User: Which surface does this minibinder cover? Its target is a DUF1120 domain-containing protein from Alcaligenaceae.

Target sequence: MKRTFLSLALAATALSPMLATAASSVQMKVTGTIFPASCQITMPGGTTVDYGRIASGSLNQDKVTELGNDVRANIQVSCDAPTLFLIKPTDARSGTAITSTGKSSIDLYGLGQAGGVNVGAYTVTFVNPKGDGKAINVLRLDSPEKTPAKLAEVAANKFSAFGDGSGSEVVPYKLVTTDVKIATYIEKASALPLKGEIKLDGLTTFELVYL

Starting binder: NIEEFREEVRIMMQASNSMSPKERKKNYKKIKKILKEFEKKVSPEEKGKLKQIEKYFKAFKKKLEEEEKQ

Predicted complex (target, then binder):
Amino acid sequence: MKRTFLSLALAATALSPMLATAASSVQMKVTGTIFPASCQITMPGGTTVDYGRIASGSLNQDKVTELGNDVRANIQVSCDAPTLFLIKPTDARSGTAITSTGKSSIDLYGLGQAGGVNVGAYTVTFVNPKGDGKAINVLRLDSPEKTPAKLAEVAANKFSAFGDGSGSEVVPYKLVTTDVKIATYIEKASALPLKGEIKLDGLTTFELVYL
Amino acid sequence: NIEEFREEVRIMMQASNSMSPKERKKNYKKIKKILKEFEKKVSPEEKGKLKQIEKYFKAFKKKLEEEEKQ
Repeated sequence: MKRTFLSLALAATALSPMLATAASSVQMKVTGTIFPASCQITMPGGTTVDYGRIASGSLNQDKVTELGNDVRANIQVSCDAPTLFLIKPTDARSGTAITSTGKSSIDLYGLGQAGGVNVGAYTVTFVNPKGDGKAINVLRLDSPEKTPAKLAEVAANKFSAFGDGSGSEVVPYKLVTTDVKIATYIEKASALPLKGEIKLDGLTTFELVYL
Repeated sequence: NIEEFREEVRIMMQASNSMSPKERKKNYKKIKKILKEFEKKVSPEEKGKLKQIEKYFKAFKKKLEEEEKQ
């Protein structure tokens, strides 16, 4: 009775090799990267506006000296696809802008101080903007949720944008280019510490804000 | 809150760039639906903000539809 169970176990082993023989196989990998659409903001003509050496004798004694009101830079915003964006400017010299310029204070950027005296101010204006190869308009917003207005003056603590047509609607673009016009004003010479060199020390940051 | 809602709408709009024109139409209907539903919740002081989000959506949709026509 105890030795008849061993013959059944040998028959089962003959079936296991045939069931274990798998056909050849190949694995296909499906890979990729999912990323949000993004833009890059650049200044292709350079990031420095330099007035060089200014003779102190060329400054007005009793009033502001205007150094110019000219295109001095350009900005490009290049996106992977049509994108709604704002440009947020920040004045890294906030509180150092002179006020005797005839310009609104919200449009003035600081040039730093010399001997505790504010050296000057400048304005930033977007001119000749193009969006996706077409002439477009500059808009300004007090915040991302406020109604845009057609204003080319670039104000710290506000937002600049672009649109087309006769309305003040922000439009998505793949490519925006604009010239940047800088008007620069130097404090009256009688108020400046002119015994030494005085540096113009403006710094503006342009940051993208997506809508 | 309305700022989180704005971001949700922005993500859905931007995703349309990767869609066929037919898929875009479905996505636009979905965006319109959530805009209408959020309108029921929005405080009176936030109605202007919601109207601006609707304008951004309309501008985005218009741009993509114009590109579809060549």

Reply: It covers a patch made mostly of loops. Binder helix 1 lies against the target's Ala81 to Thr83 and its terminal Tyr210 and Leu211, while helix 3 reaches the target's Asp132, Pro144, Glu145, Val170 and Pro172. All structures and binding outcomes here are computed, not measured.

User: Call the best design so far the parent. Should I expect R6L+R10T to boost its binding?

Reply: No, expect a steep decline. In the parent, Arg6 hydrogen-bonds to the backbone of target Tyr210, and Arg10 rests against target Tyr210 and Leu211. The variant cannot be placed reliably on the target. Its shorter side chains may fail to reach that terminus, though either mutation could be responsible.

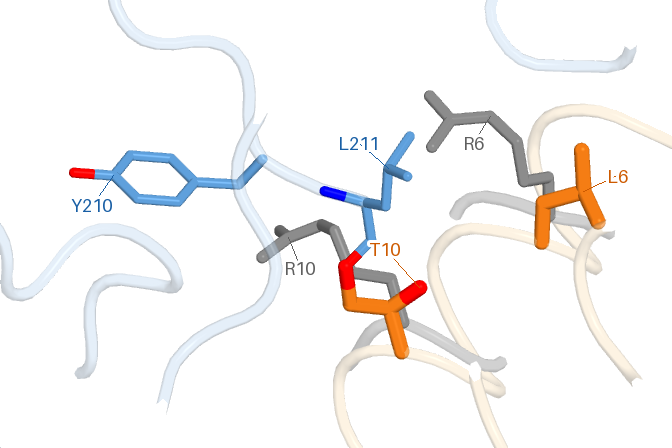
R6L and R10T beside target Tyr210 and Leu211, with old side chains gray, new ones orange and target residues blue. These views use one predicted model apiece and draw its polar contacts as dashes; the description keeps to bonds found in a majority of the models.

User: Can you tell me how binding shifts, if at all, with Q52Y+K63L?

Reply: It shifts sharply downward in the prediction. The parent's Gln52 touches target Glu145, while its Lys63 forms a salt bridge with target Asp132 and leans on Pro172. No convincing complex emerges for the variant, so crowding by tyrosine and loss of the charge pair are only possible explanations.

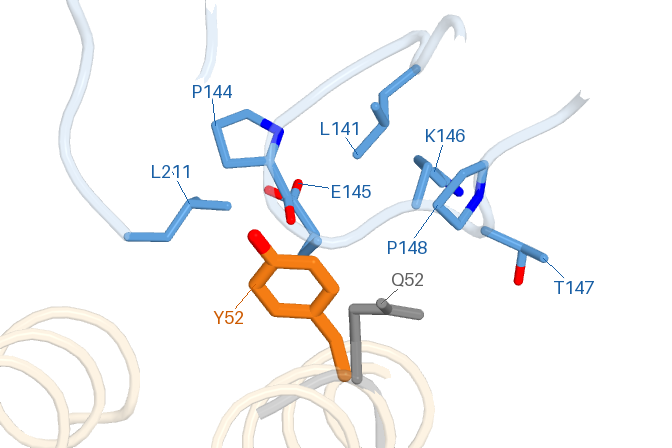
Q52Y overlaid on the parent's pose, near target Pro144 to Pro148.

User: Predict the direction in which Q14M+F60M shifts affinity.

Reply: Downward; predicted affinity drops a long way. Binder Gln14 touches target Ala37 and hydrogen-bonds to Thr83, and binder Phe60 sits against target Leu84 and Pro172. Methionine supplies neither the amide nor the flat ring, which may be why the variant has no well-defined placement.

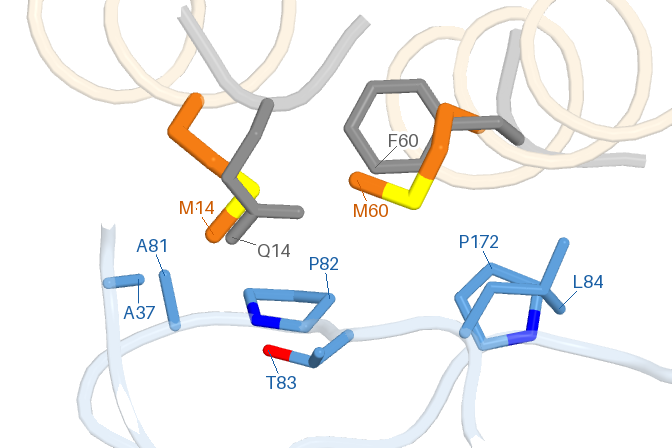
Q14M and F60M among target Ala37, Thr83, Leu84 and Pro172.

User: Does E4A+L64I make this a weaker binder?

Reply: No, it is predicted to be stronger, and it becomes the parent. Binder position 4 makes no lasting contact either way, and Ile64 meets target Pro82 as leucine does. Elsewhere, binder Arg6 gains packing against target Pro144 and Glu145 and a salt bridge to the latter, while binder Gln14 and Asn17 lose their hydrogen bonds. Removing a nearby negative charge might free Arg6, but neither mutation is tested alone.

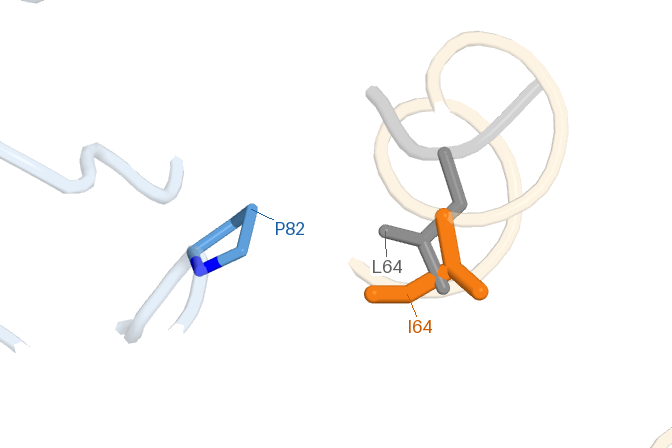
L64I next to target Pro82.

User: Can I order Q52D+I53L without worrying about losing binding?

Reply: No, binding is expected to drop heavily. The parent's Gln52 touches target Glu145 and Pro148 and hydrogen-bonds to Glu169, and its Ile53 also meets Glu145. The variant finds no dependable position. Aspartate could be repelled by those glutamates, though reshaping position 53 may also matter.

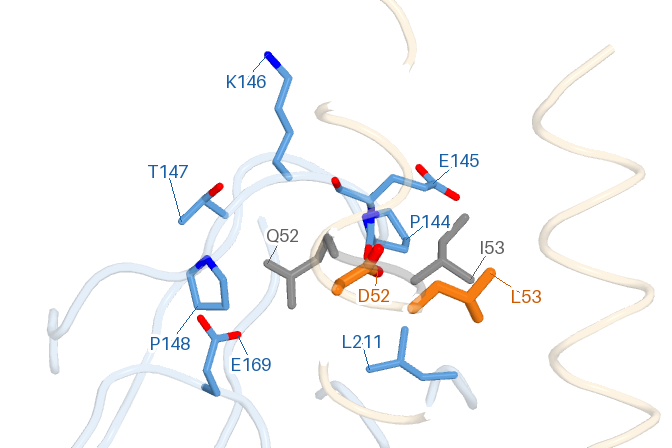
Q52D and I53L superimposed on the parent's pose, with target Glu145, Pro148 and Glu169.

User: How would R6F+M13I change engagement with the target?

Reply: It greatly weakens modelled engagement, leaving the binding geometry uncertain. The parent's Arg6 links target Glu145 to the Tyr210 backbone, and its Met13 lies against target Leu84. Phenylalanine can make neither of arginine's polar interactions, and branched isoleucine may fit Leu84 less well.

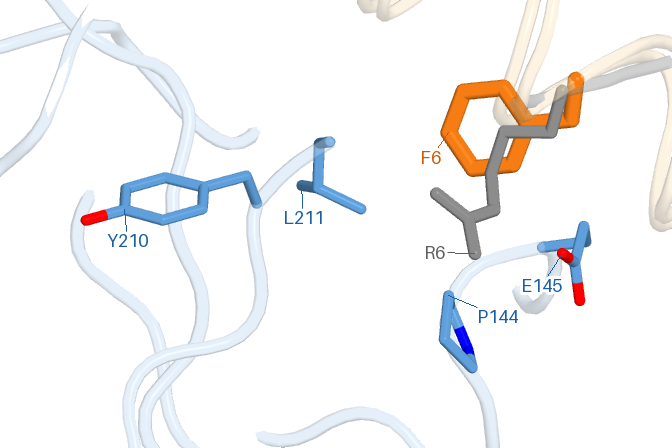
R6F laid onto the parent's pose, amid target Pro144, Glu145, Tyr210 and Leu211.

User: Should I expect R6E+R10W+E67H to boost binding?

Reply: No, expect a large decline, with no trustworthy bound structure. Glutamate at binder position 6 would face target Glu145 with a like charge, plausibly turning attraction into repulsion. The variant also replaces Arg10, which lies along target Tyr210 and Leu211, and Glu67, which touches target Pro82, so the cause is not isolated.

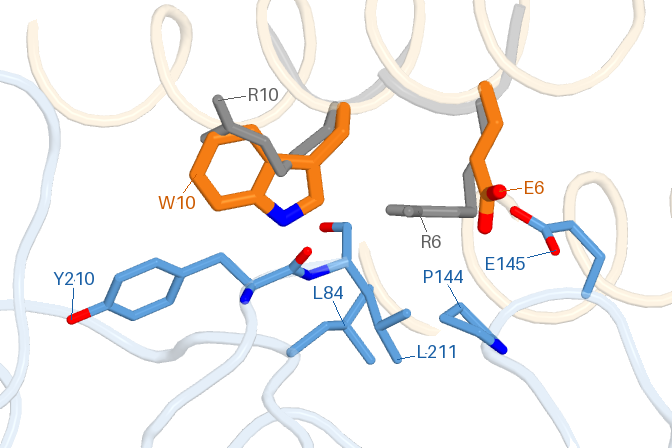
R6E and R10W placed on the parent's pose, near target Leu84, Glu145, Tyr210 and Leu211.

User: How does binding shift, if at all, with I2V+F38Y?

Reply: It shifts upward in the prediction, and both mutations carry forward. Binder Ile2 only grazes target Glu145, and valine has no consistent contact in this comparison. Position 38, in binder helix 2, has none before or after. Binder Asn17 regains contact with target Ala81, but the contacts do not really explain the gain.

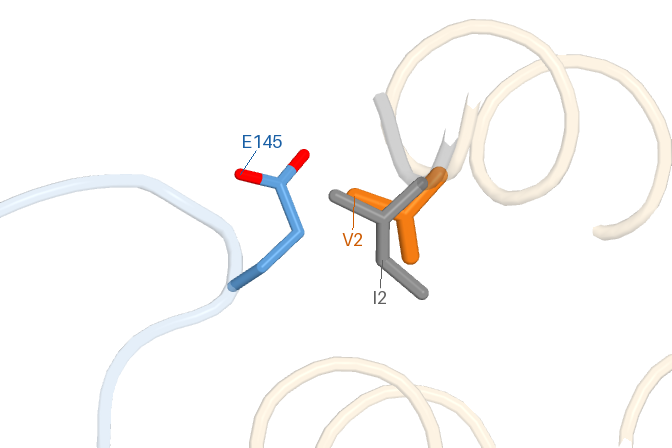
I2V near target Glu145.

User: Which way does R10H+N17H+A59S move affinity?

Reply: Upward; computed affinity rises, making this the parent. Binder His10 keeps arginine's contacts with target Tyr210 and Leu211. Binder His17 stays against target Ala81 and adds packing and a backbone hydrogen bond at Pro82. Binder Ser59 hydrogen-bonds to the backbone of target Val170, which alanine only brushes.

Binder Gln14 also recovers its bond to target Thr83, and Phe60 settles against target Pro172. Satisfying exposed loop backbone plausibly helps, though no single mutation can take the credit.

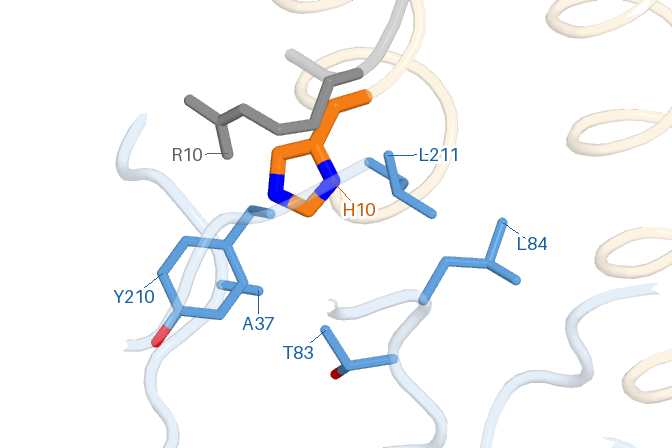
R10H with target Thr83, Leu84, Tyr210 and Leu211.

User: Does R6K+Q14F weaken the binder?

Reply: Yes, it is predicted to be far weaker, with no clear docking arrangement. Lysine keeps the charge but lacks arginine's branched tip, so it may not hold target Glu145 and Tyr210 together. Phenylalanine meanwhile adds bulk and cannot reproduce Gln14's bond to target Thr83. Either could account for the loss.

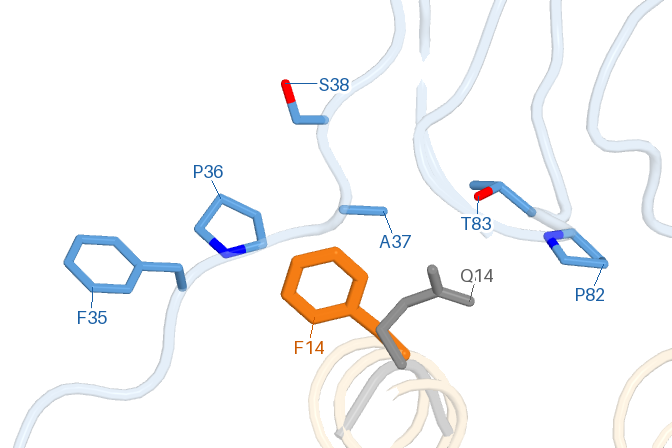
Q14F overlaid on the parent's pose, beside target Phe35 to Ser38, Pro82 and Thr83.

User: Can I order I11V+K63Y without risking binding?

Reply: Yes, as far as predictions go: binding should hold steady, and the parent stays. Binder position 11 has no stable contact with either side chain. Tyr63 keeps lysine's packing against target Pro82 and Pro172, adds Val171, and trades the Asp132 salt bridge for a hydrogen bond. A positive charge here therefore looks optional.

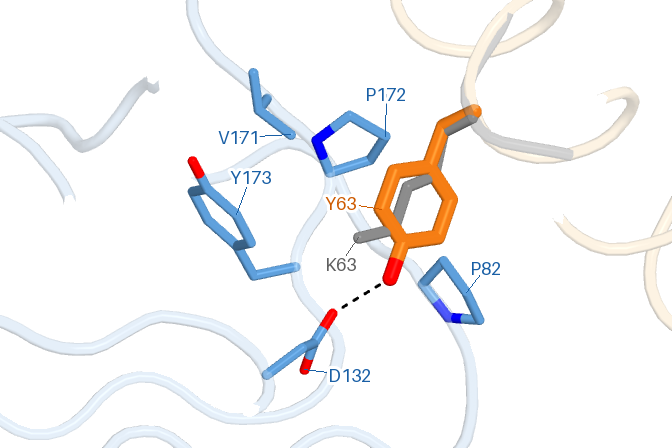
K63Y among target Pro82, Asp132, Val171 and Pro172.

User: How would Q52V+Y56N+E67L change engagement?

Reply: It leaves predicted engagement about the same, so it is not adopted. Binder Val52 touches target Glu145 and Lys146 as glutamine does. Asn56 gives up tyrosine's hydrogen bond to the target's Pro144 backbone and only skims Val170 and Leu211. Leu67 removes a negative charge near target Asp132, which might offset those losses.

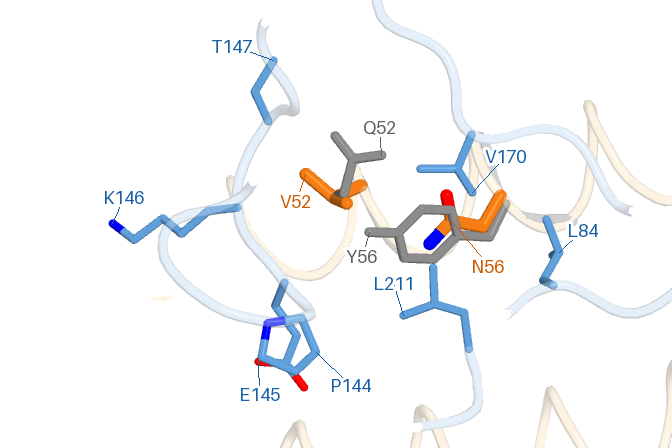
Q52V and Y56N with target Pro144, Glu145, Lys146, Val170 and Leu211.

User: Should I expect a boost from A4E+H10R+Q52M?

Reply: No, expect a decline. Binder Arg10 retains histidine's partners, and Met52 adds target Thr147 to glutamine's. Glu4 makes no lasting contact, yet binder Arg6 loses its hold on target Pro144 and Glu145, and binder Glu3 now sits near that same glutamate. This mirrors E4A+L64I, suggesting that position 4 influences the salt bridge indirectly.

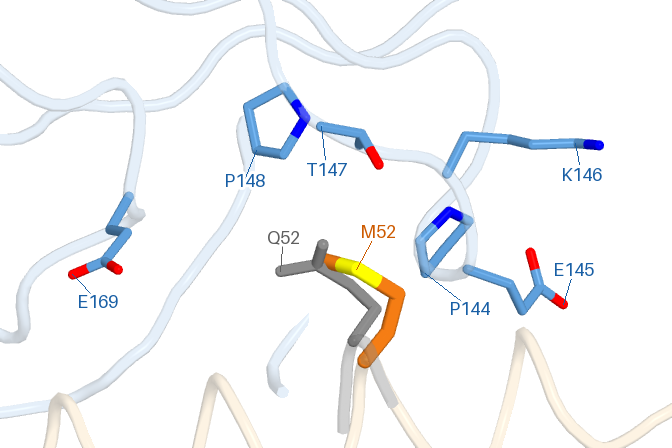
Q52M alongside target Glu145, Lys146 and Thr147.

User: Could you tell me whether binding shifts with K63V+E67M?

Reply: It doesn't shift appreciably in the prediction, and the parent is kept. Binder Val63 still touches target Pro172 but loses Pro82 and the Asp132 salt bridge. Met67 picks up target Pro82 and removes the like charge near Asp132, so the changes may cancel. Tolerance at position 63 also points toward Q52Y as the likelier problem in Q52Y+K63L.

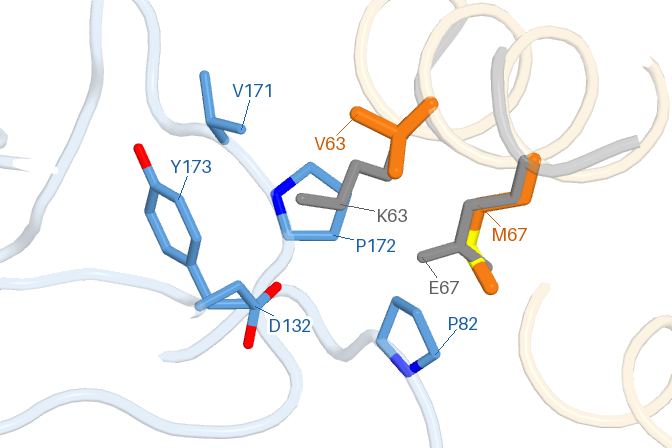
K63V and E67M near target Pro82, Asp132 and Pro172.

User: Predict how I11F+K49L+K55R shifts affinity.

Reply: Downward; modelled affinity drops. Binder Phe11 gains a contact with target Pro36, Leu49 meets target Glu145 as lysine does, and Arg55 remains at the fringe near target Glu169. The contacts offer no clear explanation, although losing a positive charge beside Glu145 could contribute.

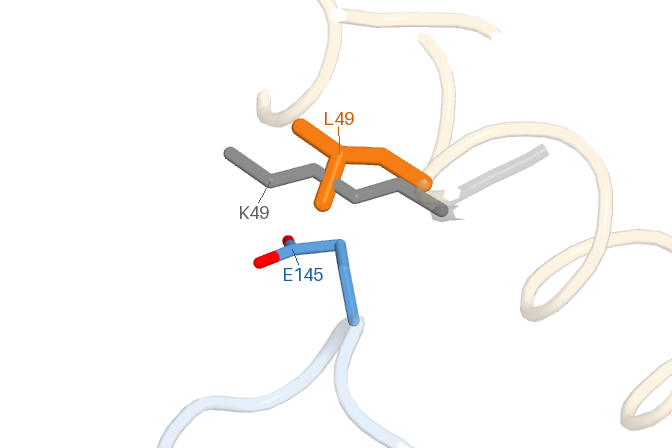
K49L beside target Glu145.

User: Which design comes out best overall?

Reply: The one carrying I2V+E4A+R10H+N17H+F38Y+A59S+L64I. It is predicted to bind far better than the start, and its interface is modelled with confidence.

Final binder: NVEAFREEVHIMMQASHSMSPKERKKNYKKIKKILKEYEKKVSPEEKGKLKQIEKYFKSFKKKIEEEEKQ

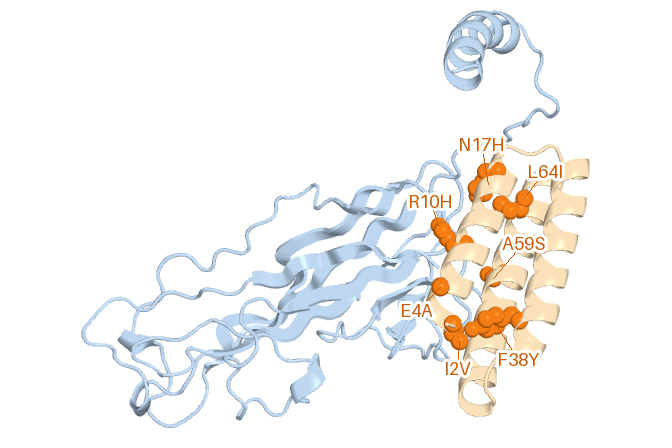
The whole final complex, with the target pale blue, the binder pale orange and side chains that differ from the start as orange spheres.

User: What does this target want from a binder?

Reply: The predictions favor arginine at binder position 6, spanning target Glu145 and the Tyr210 backbone. Every variant replacing it fares far worse, even with lysine, though each carries other mutations. They also favor alanine at 4, and the combination of His10 against the target's terminus with His17 and Ser59 hydrogen-bonding to its loop backbones.

The best design pairs binder Gln14 with target Thr83, and sets hydrophobic Met13, Phe60 and Ile64 against target Leu84, Pro172 and Pro82, respectively. Binder positions 56, 63 and 67 appear more forgiving.

Since mutations always come in groups, the warnings are inferences. The predictions lean against acidic residues at binder positions 4, 6 and 52, a bulky ring at 52, hydrophobic replacements for Gln14, and removing Lys49's charge beside target Glu145.